Nanobody replacements against a Ramlibacter YceD family protein

The starting design is a nanobody (VHH) modelled with its CDR3 along an exposed strand of a YceD family protein from Ramlibacter sp.

Target: MEKPSDPRRLDIRRLAEREAVIGGELPLQDLPRLREEAPTAEPATPVVWQAWMGLEARAGGAARPTLRLEARTTLPLTCQRCLQPVAVALAVDRAFRFEADEAAAAAEDEFSDEVDVLVESRRFDLLELLEDELVMALPVVPRHDTCPAPVTLSSADPGFEQALRERENPFAALAKLKAGSGGTGL

Starting design: QVQLVESGGGSVQAGGSLRLSCAASGSTSSIPREGWYRQAPGKQRELVAAIFSYGFTNYADFVKGRFTISRDNAKNTVYLQMNSLKPEDTAVYYCKAHKLGENGFGEAEQYWGQGTQVTVSS

The two are predicted to dock like this:
Amino acid sequence: MEKPSDPRRLDIRRLAEREAVIGGELPLQDLPRLREEAPTAEPATPVVWQAWMGLEARAGGAARPTLRLEARTTLPLTCQRCLQPVAVALAVDRAFRFEADEAAAAAEDEFSDEVDVLVESRRFDLLELLEDELVMALPVVPRHDTCPAPVTLSSADPGFEQALRERENPFAALAKLKAGSGGTGL
Amino acid sequence: QVQLVESGGGSVQAGGSLRLSCAASGSTSSIPREGWYRQAPGKQRELVAAIFSYGFTNYADFVKGRFTISRDNAKNTVYLQMNSLKPEDTAVYYCKAHKLGENGFGEAEQYWGQGTQVTVSS
Repeated sequence: MEKPSDPRRLDIRRLAEREAVIGGELPLQDLPRLREEAPTAEPATPVVWQAWMGLEARAGGAARPTLRLEARTTLPLTCQRCLQPVAVALAVDRAFRFEADEAAAAAEDEFSDEVDVLVESRRFDLLELLEDELVMALPVVPRHDTCPAPVTLSSADPGFEQALRERENPFAALAKLKAGSGGTGL
Repeated sequence: QVQLVESGGGSVQAGGSLRLSCAASGSTSSIPREGWYRQAPGKQRELVAAIFSYGFTNYADFVKGRFTISRDNAKNTVYLQMNSLKPEDTAVYYCKAHKLGENGFGEAEQYWGQGTQVTVSS
């Protein structure tokens, strides 16, 4: 098929030869491993992604395919501080090079750069790669910058407010002048 | 469905500066990549600089820090600031955009501007 119709069966070299840009919007339900990490997320939660493909010249060999992968989504995770939901923005921005086989990929990896090396395929599963990258982008400890007030720590309870006012009666003024606000003496 | 209009070309002496603009109109949502290309007389069209929707930029080796690509999302406009211009920078400069025009999965369509002439005299 000349135009790609299945992002899980891409002919990487053909796309790279025309410098294709591919992508779109996926529902989270199409990424089950990522969905397992955010079980309260709506199945239709959008994952917006794109990939830019190209060829990179090399000495002594055929040009090698390259891919730049970008993606974004926002998932509800559980804040590990307050246990309330927190919206976590995920972003992927990764560069990859393709080599013809495992041996070529291993040899290229010796040069140590910021670009990962993959094995070229005529039926490459780009969504599997995308999901790997999104899962790797998850925070180890999701949490709010500033947690919403926990219900158990709310001091707006009418009984608490009433108790505080009673302590501020004439005898409460004495308690404030002394560590007789009982807790101060431990 | 996307129209690209370049502006800002012209003549300048070596060492001077120019700022090219590429204004996009029409259906301008979902443009993951935009770029500037140039074509000098008798040469093939070549990439100068590209910018991605998330802000990543890429430059041809011959730019050597002299040019800067940027984007103003409010105006749907991509700029190429060209400093320290040399006579070999003389070319027609073209803007290109890749637009994803379909829901779900697809391949982006490519749109070109008509080009703007840059002439650098020694």

Numbering is sequential along each chain, not by an antibody scheme. The binder's Gly104, Gly106 and Ala108 form backbone hydrogen bonds with the target's Glu25, Gly23 and Val21, while CDR1 and CDR2 rest on the sheet around the target's Gln50, Trp52 and Glu70. All structures and outcomes here are in silico predictions, not measurements. Each candidate is compared with the parent sequence, the best design up to that point.

Candidate 1. Tyr54Phe removes the hydroxyl from a CDR2 ring lying against the target's Glu70 and Arg72. Predicted affinity rises sharply, and this becomes the parent sequence. Phe54 keeps those contacts and adds the target's Ala71, although the binder's Gly104 loses its backbone bond. The site probably suits a plain ring, which can cover the aliphatic parts of charged side chains with no hydroxyl to desolvate.

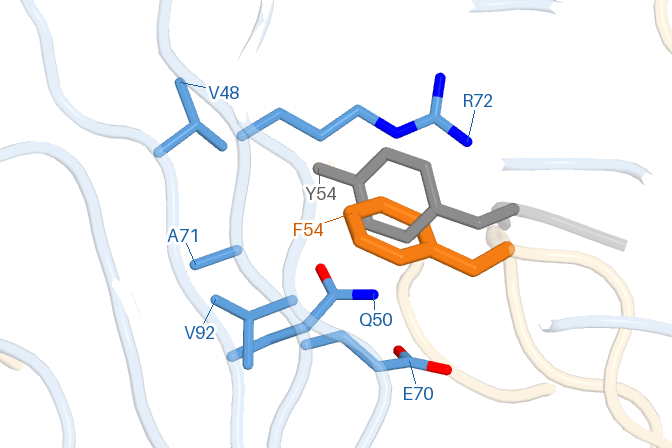
Tyr54Phe near the target's Glu70, Ala71 and Arg72, with the old side chain gray, the new one orange and target residues blue. The close-ups each come from a single predicted structure, whose polar contacts are dashed; only those that persist from model to model count as bonds in the text.

Candidate 2. Phe54Thr puts a small polar residue in place of the ring on the target's Glu70, Ala71 and Arg72. The calculation strongly disfavors it. Thr54 hydrogen-bonds to Glu70 but reaches neither of the other two, suggesting that broad coverage is worth more here than a polar bond. Phe54 stays.

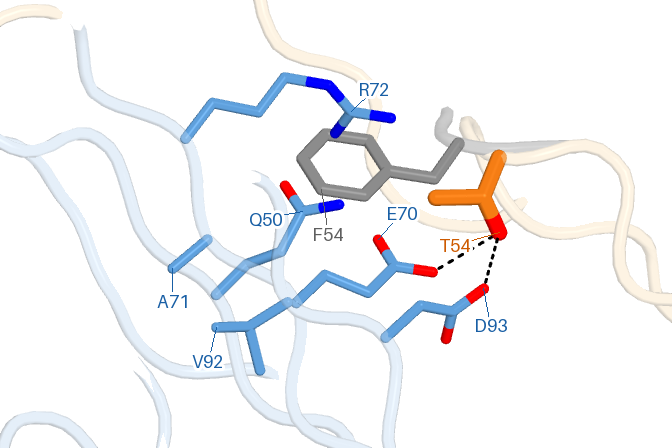
Phe54Thr among the target's Glu70, Ala71 and Arg72.

Candidate 3. Arg33Phe+Phe56Trp alters a CDR1 residue touching the target's Val21 and Trp52, and a CDR2 residue against its Arg68. The pair performs about as well as the parent sequence in silico and is not kept. Phe33 retains the old contacts, and Trp56 reaches Trp52 as well as Arg68. Both sites may tolerate larger rings, though opposing effects could be cancelling.

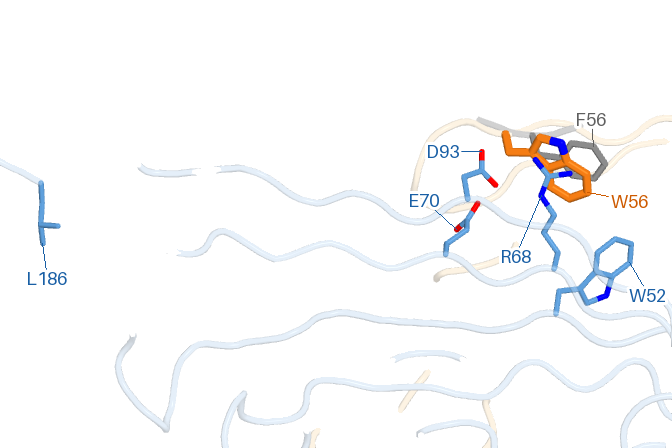
Phe56Trp beside the target's Trp52 and Arg68.

Candidate 4. Pro32Val+Glu107His replaces a CDR1 proline on the target's Val21 and Gln50, and a CDR3 glutamate that pairs with its Arg18 and touches Pro4, Ala20 and Ile22. This is expected to hurt considerably and is dropped. Val32 keeps only Gln50, while His107 meets the target's Glu2 and Ile22 and makes no salt bridge. Lost charge pairing and lost Val21 contact are both plausible causes.

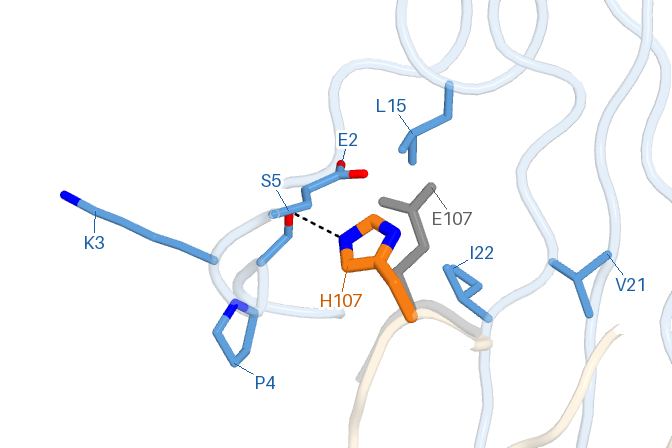
Glu107His near the target's Glu2, Pro4 and Ile22.

Candidate 5. Pro32Ala changes only the proline resting on the target's Val21 and Gln50. Predicted affinity falls, so Pro32 remains. Ala32 makes a backbone hydrogen bond to Gln50 but gives up the ring's packing. Proline likely contributes both a close nonpolar fit and a stiffer loop.

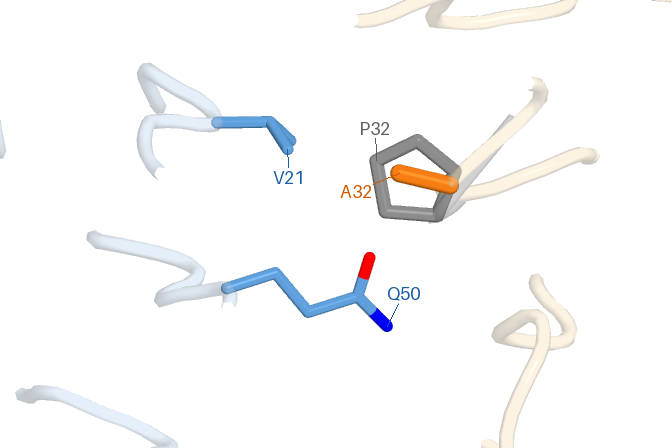
Pro32Ala beside the target's Val21 and Gln50.

Candidate 6. Gly106Thr adds a side chain where CDR3 pairs with the backbone of the target's Gly23. It underperforms in silico and is set aside. The backbone bond survives, but threonine finds no new partner, and the binder's Glu109 loses a salt bridge to the target's Lys3. A branched residue may restrict a backbone that benefits from glycine's freedom.

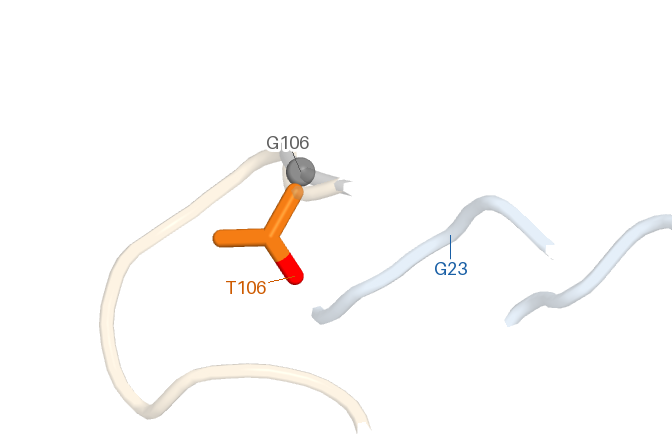
Gly106Thr opposite the target's Gly23.

Candidate 7. Pro32Leu+Phe105Leu replaces the proline on the target's Val21 and Gln50, and the CDR3 ring spanning its Pro4 to Pro7, Ile22, Gly23 and Trp49. The pair is heavily disfavored by the calculation, and the parent sequence stands. Leu32 keeps proline's partners and adds Gly23. Leu105 leaves the target's N-terminal segment, touching Gly24, Leu26 and Trp49. Lost CDR1 rigidity or a poorer CDR3 fit could be responsible, but the two effects cannot be separated.

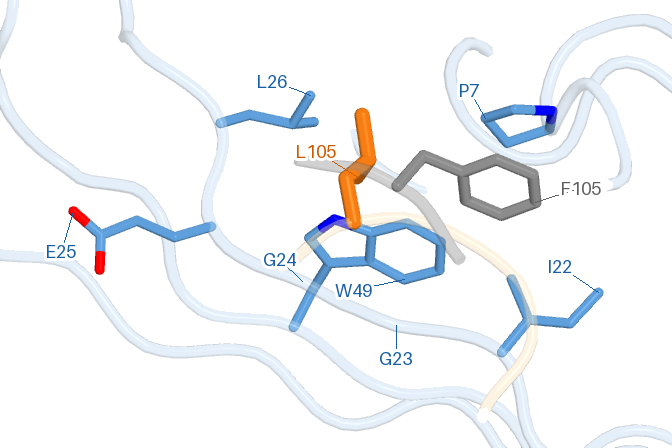
Phe105Leu near the target's Gly24, Leu26 and Trp49.

Candidate 8. Ser53Ala+Phe105Val removes a CDR2 hydrogen bond to the target's Gln50 and shrinks the ring that stretches from its N-terminal segment to Trp49. The combination outperforms in silico and becomes the parent sequence. Ala53 only grazes Gln50 and Glu70, while Val105 sits against the target's Pro7, Leu26 and Trp49. The binder's Arg33 and framework Tyr37 gain a salt bridge and a hydrogen bond, respectively, to the target's Glu19. Valine may let the binder settle differently, though neither replacement can be credited alone.

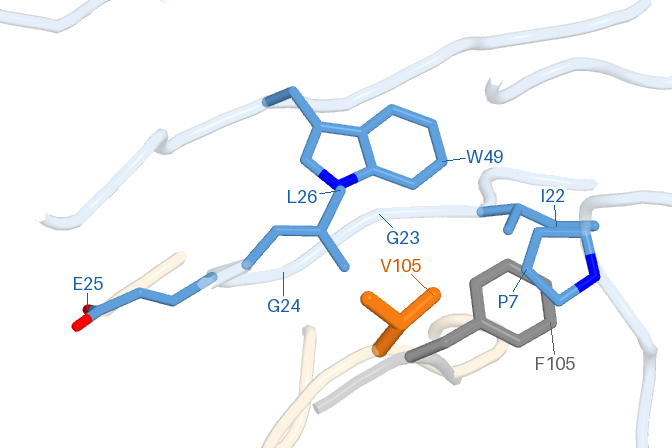
Phe105Val among the target's Pro7, Leu26 and Trp49.

Candidate 9. Phe52Leu+Thr57Leu changes a CDR2 ring against the target's Trp52 and Arg68, and a threonine with no lasting target contact. Predicted affinity drops steeply, and neither is adopted. Leu52 touches Arg68 and Glu70 but loses Trp52, and Leu57 stays off the target. The missing aromatic contact is a likely cause, although position 57 could also affect the loop's shape.

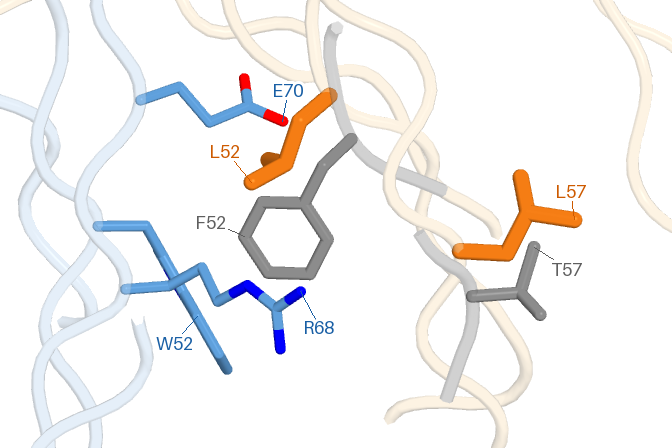
Phe52Leu+Thr57Leu, with the target's Trp52, Arg68 and Glu70.

Candidate 10. Ser29Phe enlarges a CDR1 residue that makes no regular contact with the target. It underperforms by a wide margin in silico, so Ser29 stays. Phe29 also makes none, and direct contacts do not explain the result. The binder's Arg33 loses its bridge to the target's Glu19, perhaps because CDR1 shifts.

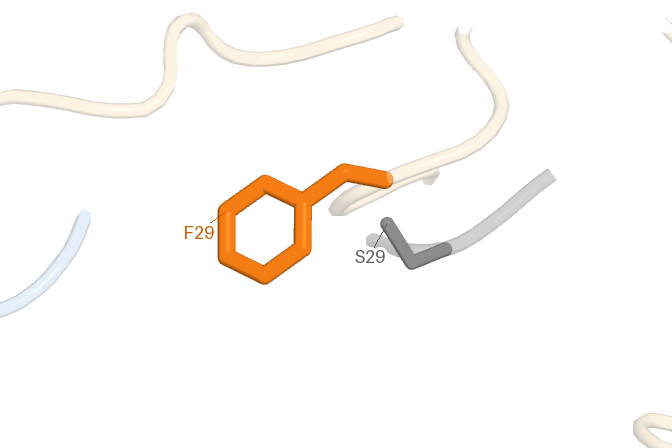
Ser29Phe, with no target residue close enough to be drawn.

Candidate 11. Asn103Gly+Gly104Lys alters a CDR3 asparagine without a stable contact and the glycine now bonded again to the backbone of the target's Glu25. Predicted affinity is essentially unchanged, and the parent sequence is retained. Gly103 takes over the backbone bond, while Lys104 only brushes Gly23 to Glu25. The relocated glycine may compensate for the one removed.

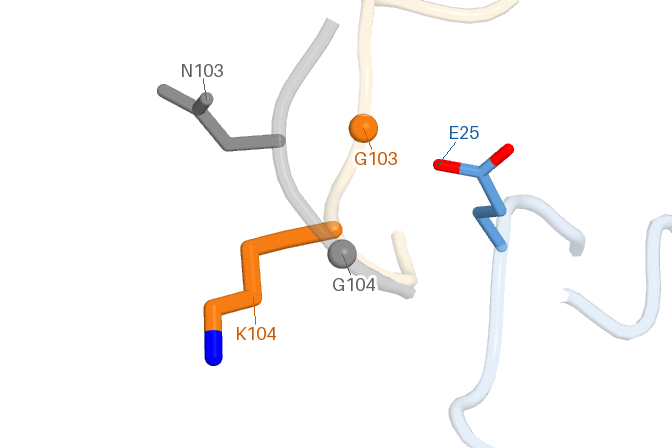
Asn103Gly+Gly104Lys near the target's Glu25.

Candidate 12. Ala108Leu enlarges a CDR3 residue that lies against the target's Val21 and bonds to its backbone. The calculation strongly disfavors this, and Ala108 stays. No reliable pose emerges, so the new contacts are unknown. Leucine may be too bulky to let the strands pair.

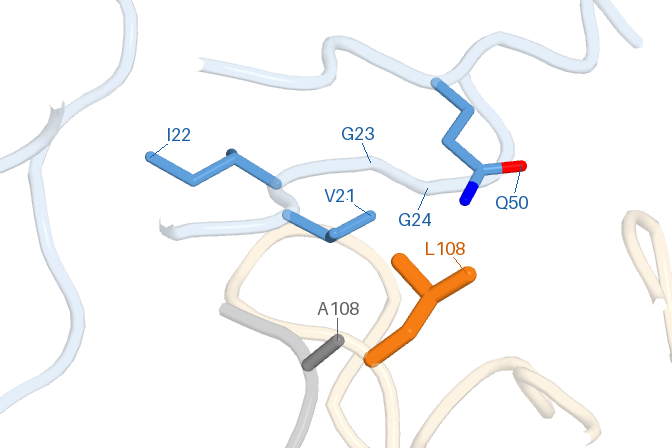
Ala108Leu near the target's Val21, Ile22 and Gln50.

Candidate 13. Pro32Ala+Gly104Lys removes the proline on the target's Val21 and Gln50 and the glycine bonded to its Glu25. Together they are expected to hurt greatly and are discarded. Both new residues make only faint contact, and the binder's Arg33 loses the target's Glu19. Pro32Ala already lowered predicted affinity in an earlier parent sequence, and Lys104, now without Gly103 to take over the backbone bond, may add to the cost.

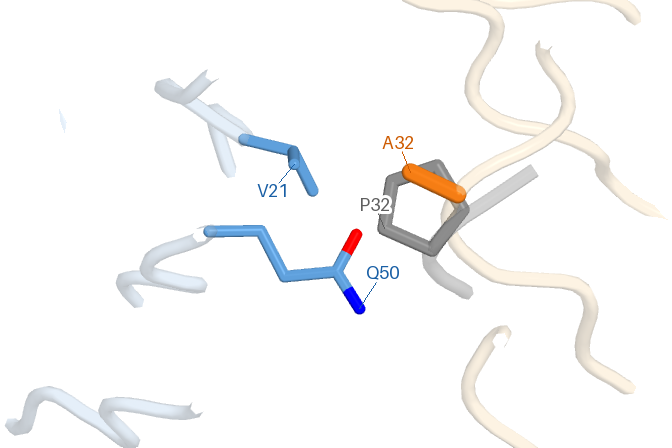
Pro32Ala with the target's Val21 and Gln50.

Candidate 14. Gln110Lys replaces a CDR3 amide that hydrogen-bonds to the backbone of the target's Arg18 and Glu19. Predicted affinity falls a long way, leaving the parent sequence in place. Lys110 holds only the Arg18 bond, and the binder's Arg33 again loses Glu19. A neutral amide probably fits these backbone groups better than a positive charge near Arg18.

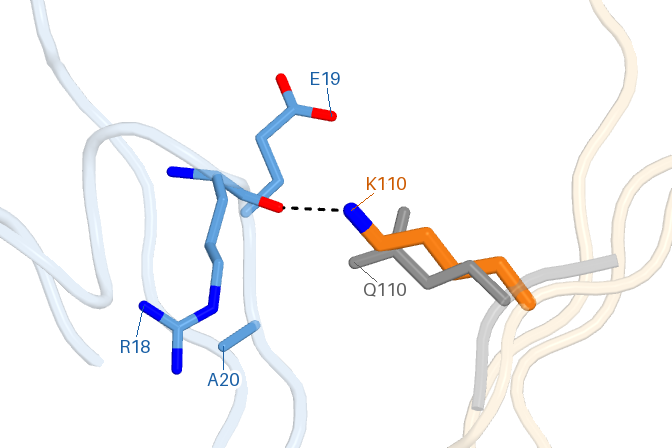
Gln110Lys beside the target's Arg18 and Glu19.

Candidate 15. Lys96Arg keeps the charge of a CDR3 residue salt-bridged to the target's Glu19. It fares far worse in silico and is not carried forward. Arg96 still makes the bridge, but the binder's Arg33 and Gln110 both lose their bonds to Glu19. The wider guanidinium group may crowd this shared site.

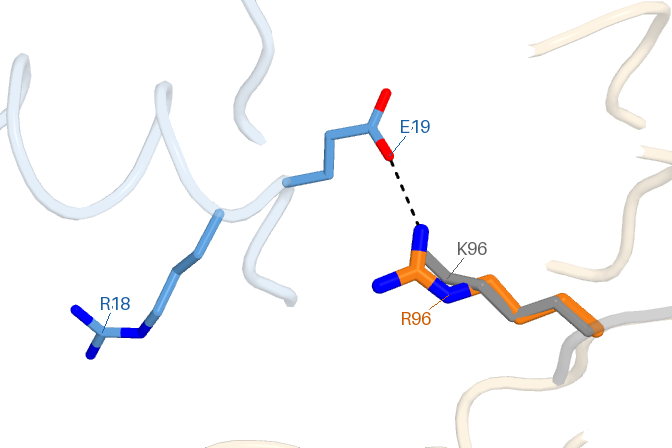
Lys96Arg beside the target's Arg18 and Glu19.

The best design overall is candidate 8, carrying Ser53Ala+Tyr54Phe+Phe105Val. It far outperforms the starting design in silico, and its interface is predicted with confidence.

Final design: QVQLVESGGGSVQAGGSLRLSCAASGSTSSIPREGWYRQAPGKQRELVAAIFAFGFTNYADFVKGRFTISRDNAKNTVYLQMNSLKPEDTAVYYCKAHKLGENGVGEAEQYWGQGTQVTVSS

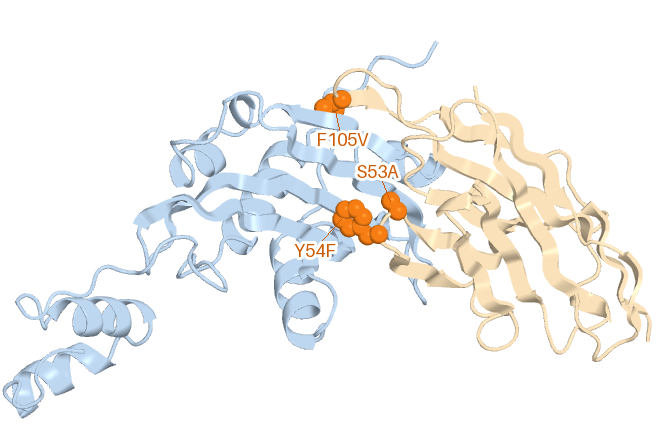
The final complex, with the target pale blue, the binder pale orange and side chains that differ from the start as orange spheres.

Against this target, the predictions favor a CDR3 that pairs with the strand from Val21 to Glu25, using glycine at binder position 106, alanine at 108 and a glycine at the loop tip. The compact, nonpolar Val105, tested together with Ala53, suits the target's Pro7, Leu26 and Trp49. On the sheet, the predictions favor the binder's Pro32 over the target's Val21 and Gln50, a hydroxyl-free ring at 54 over Glu70 to Arg72, and probably aromatics at 52 and 56 near Trp52 and Arg68. In the best model, the binder's Arg33, Tyr37, Lys96 and Gln110 surround the target's Glu19, and its Glu107 pairs with the target's Arg18. The calculations argue against added bulk at binder positions 29, 106 and 108, a small polar residue at 54, loss of Pro32, and even conservative changes at 96 or a new charge at 110.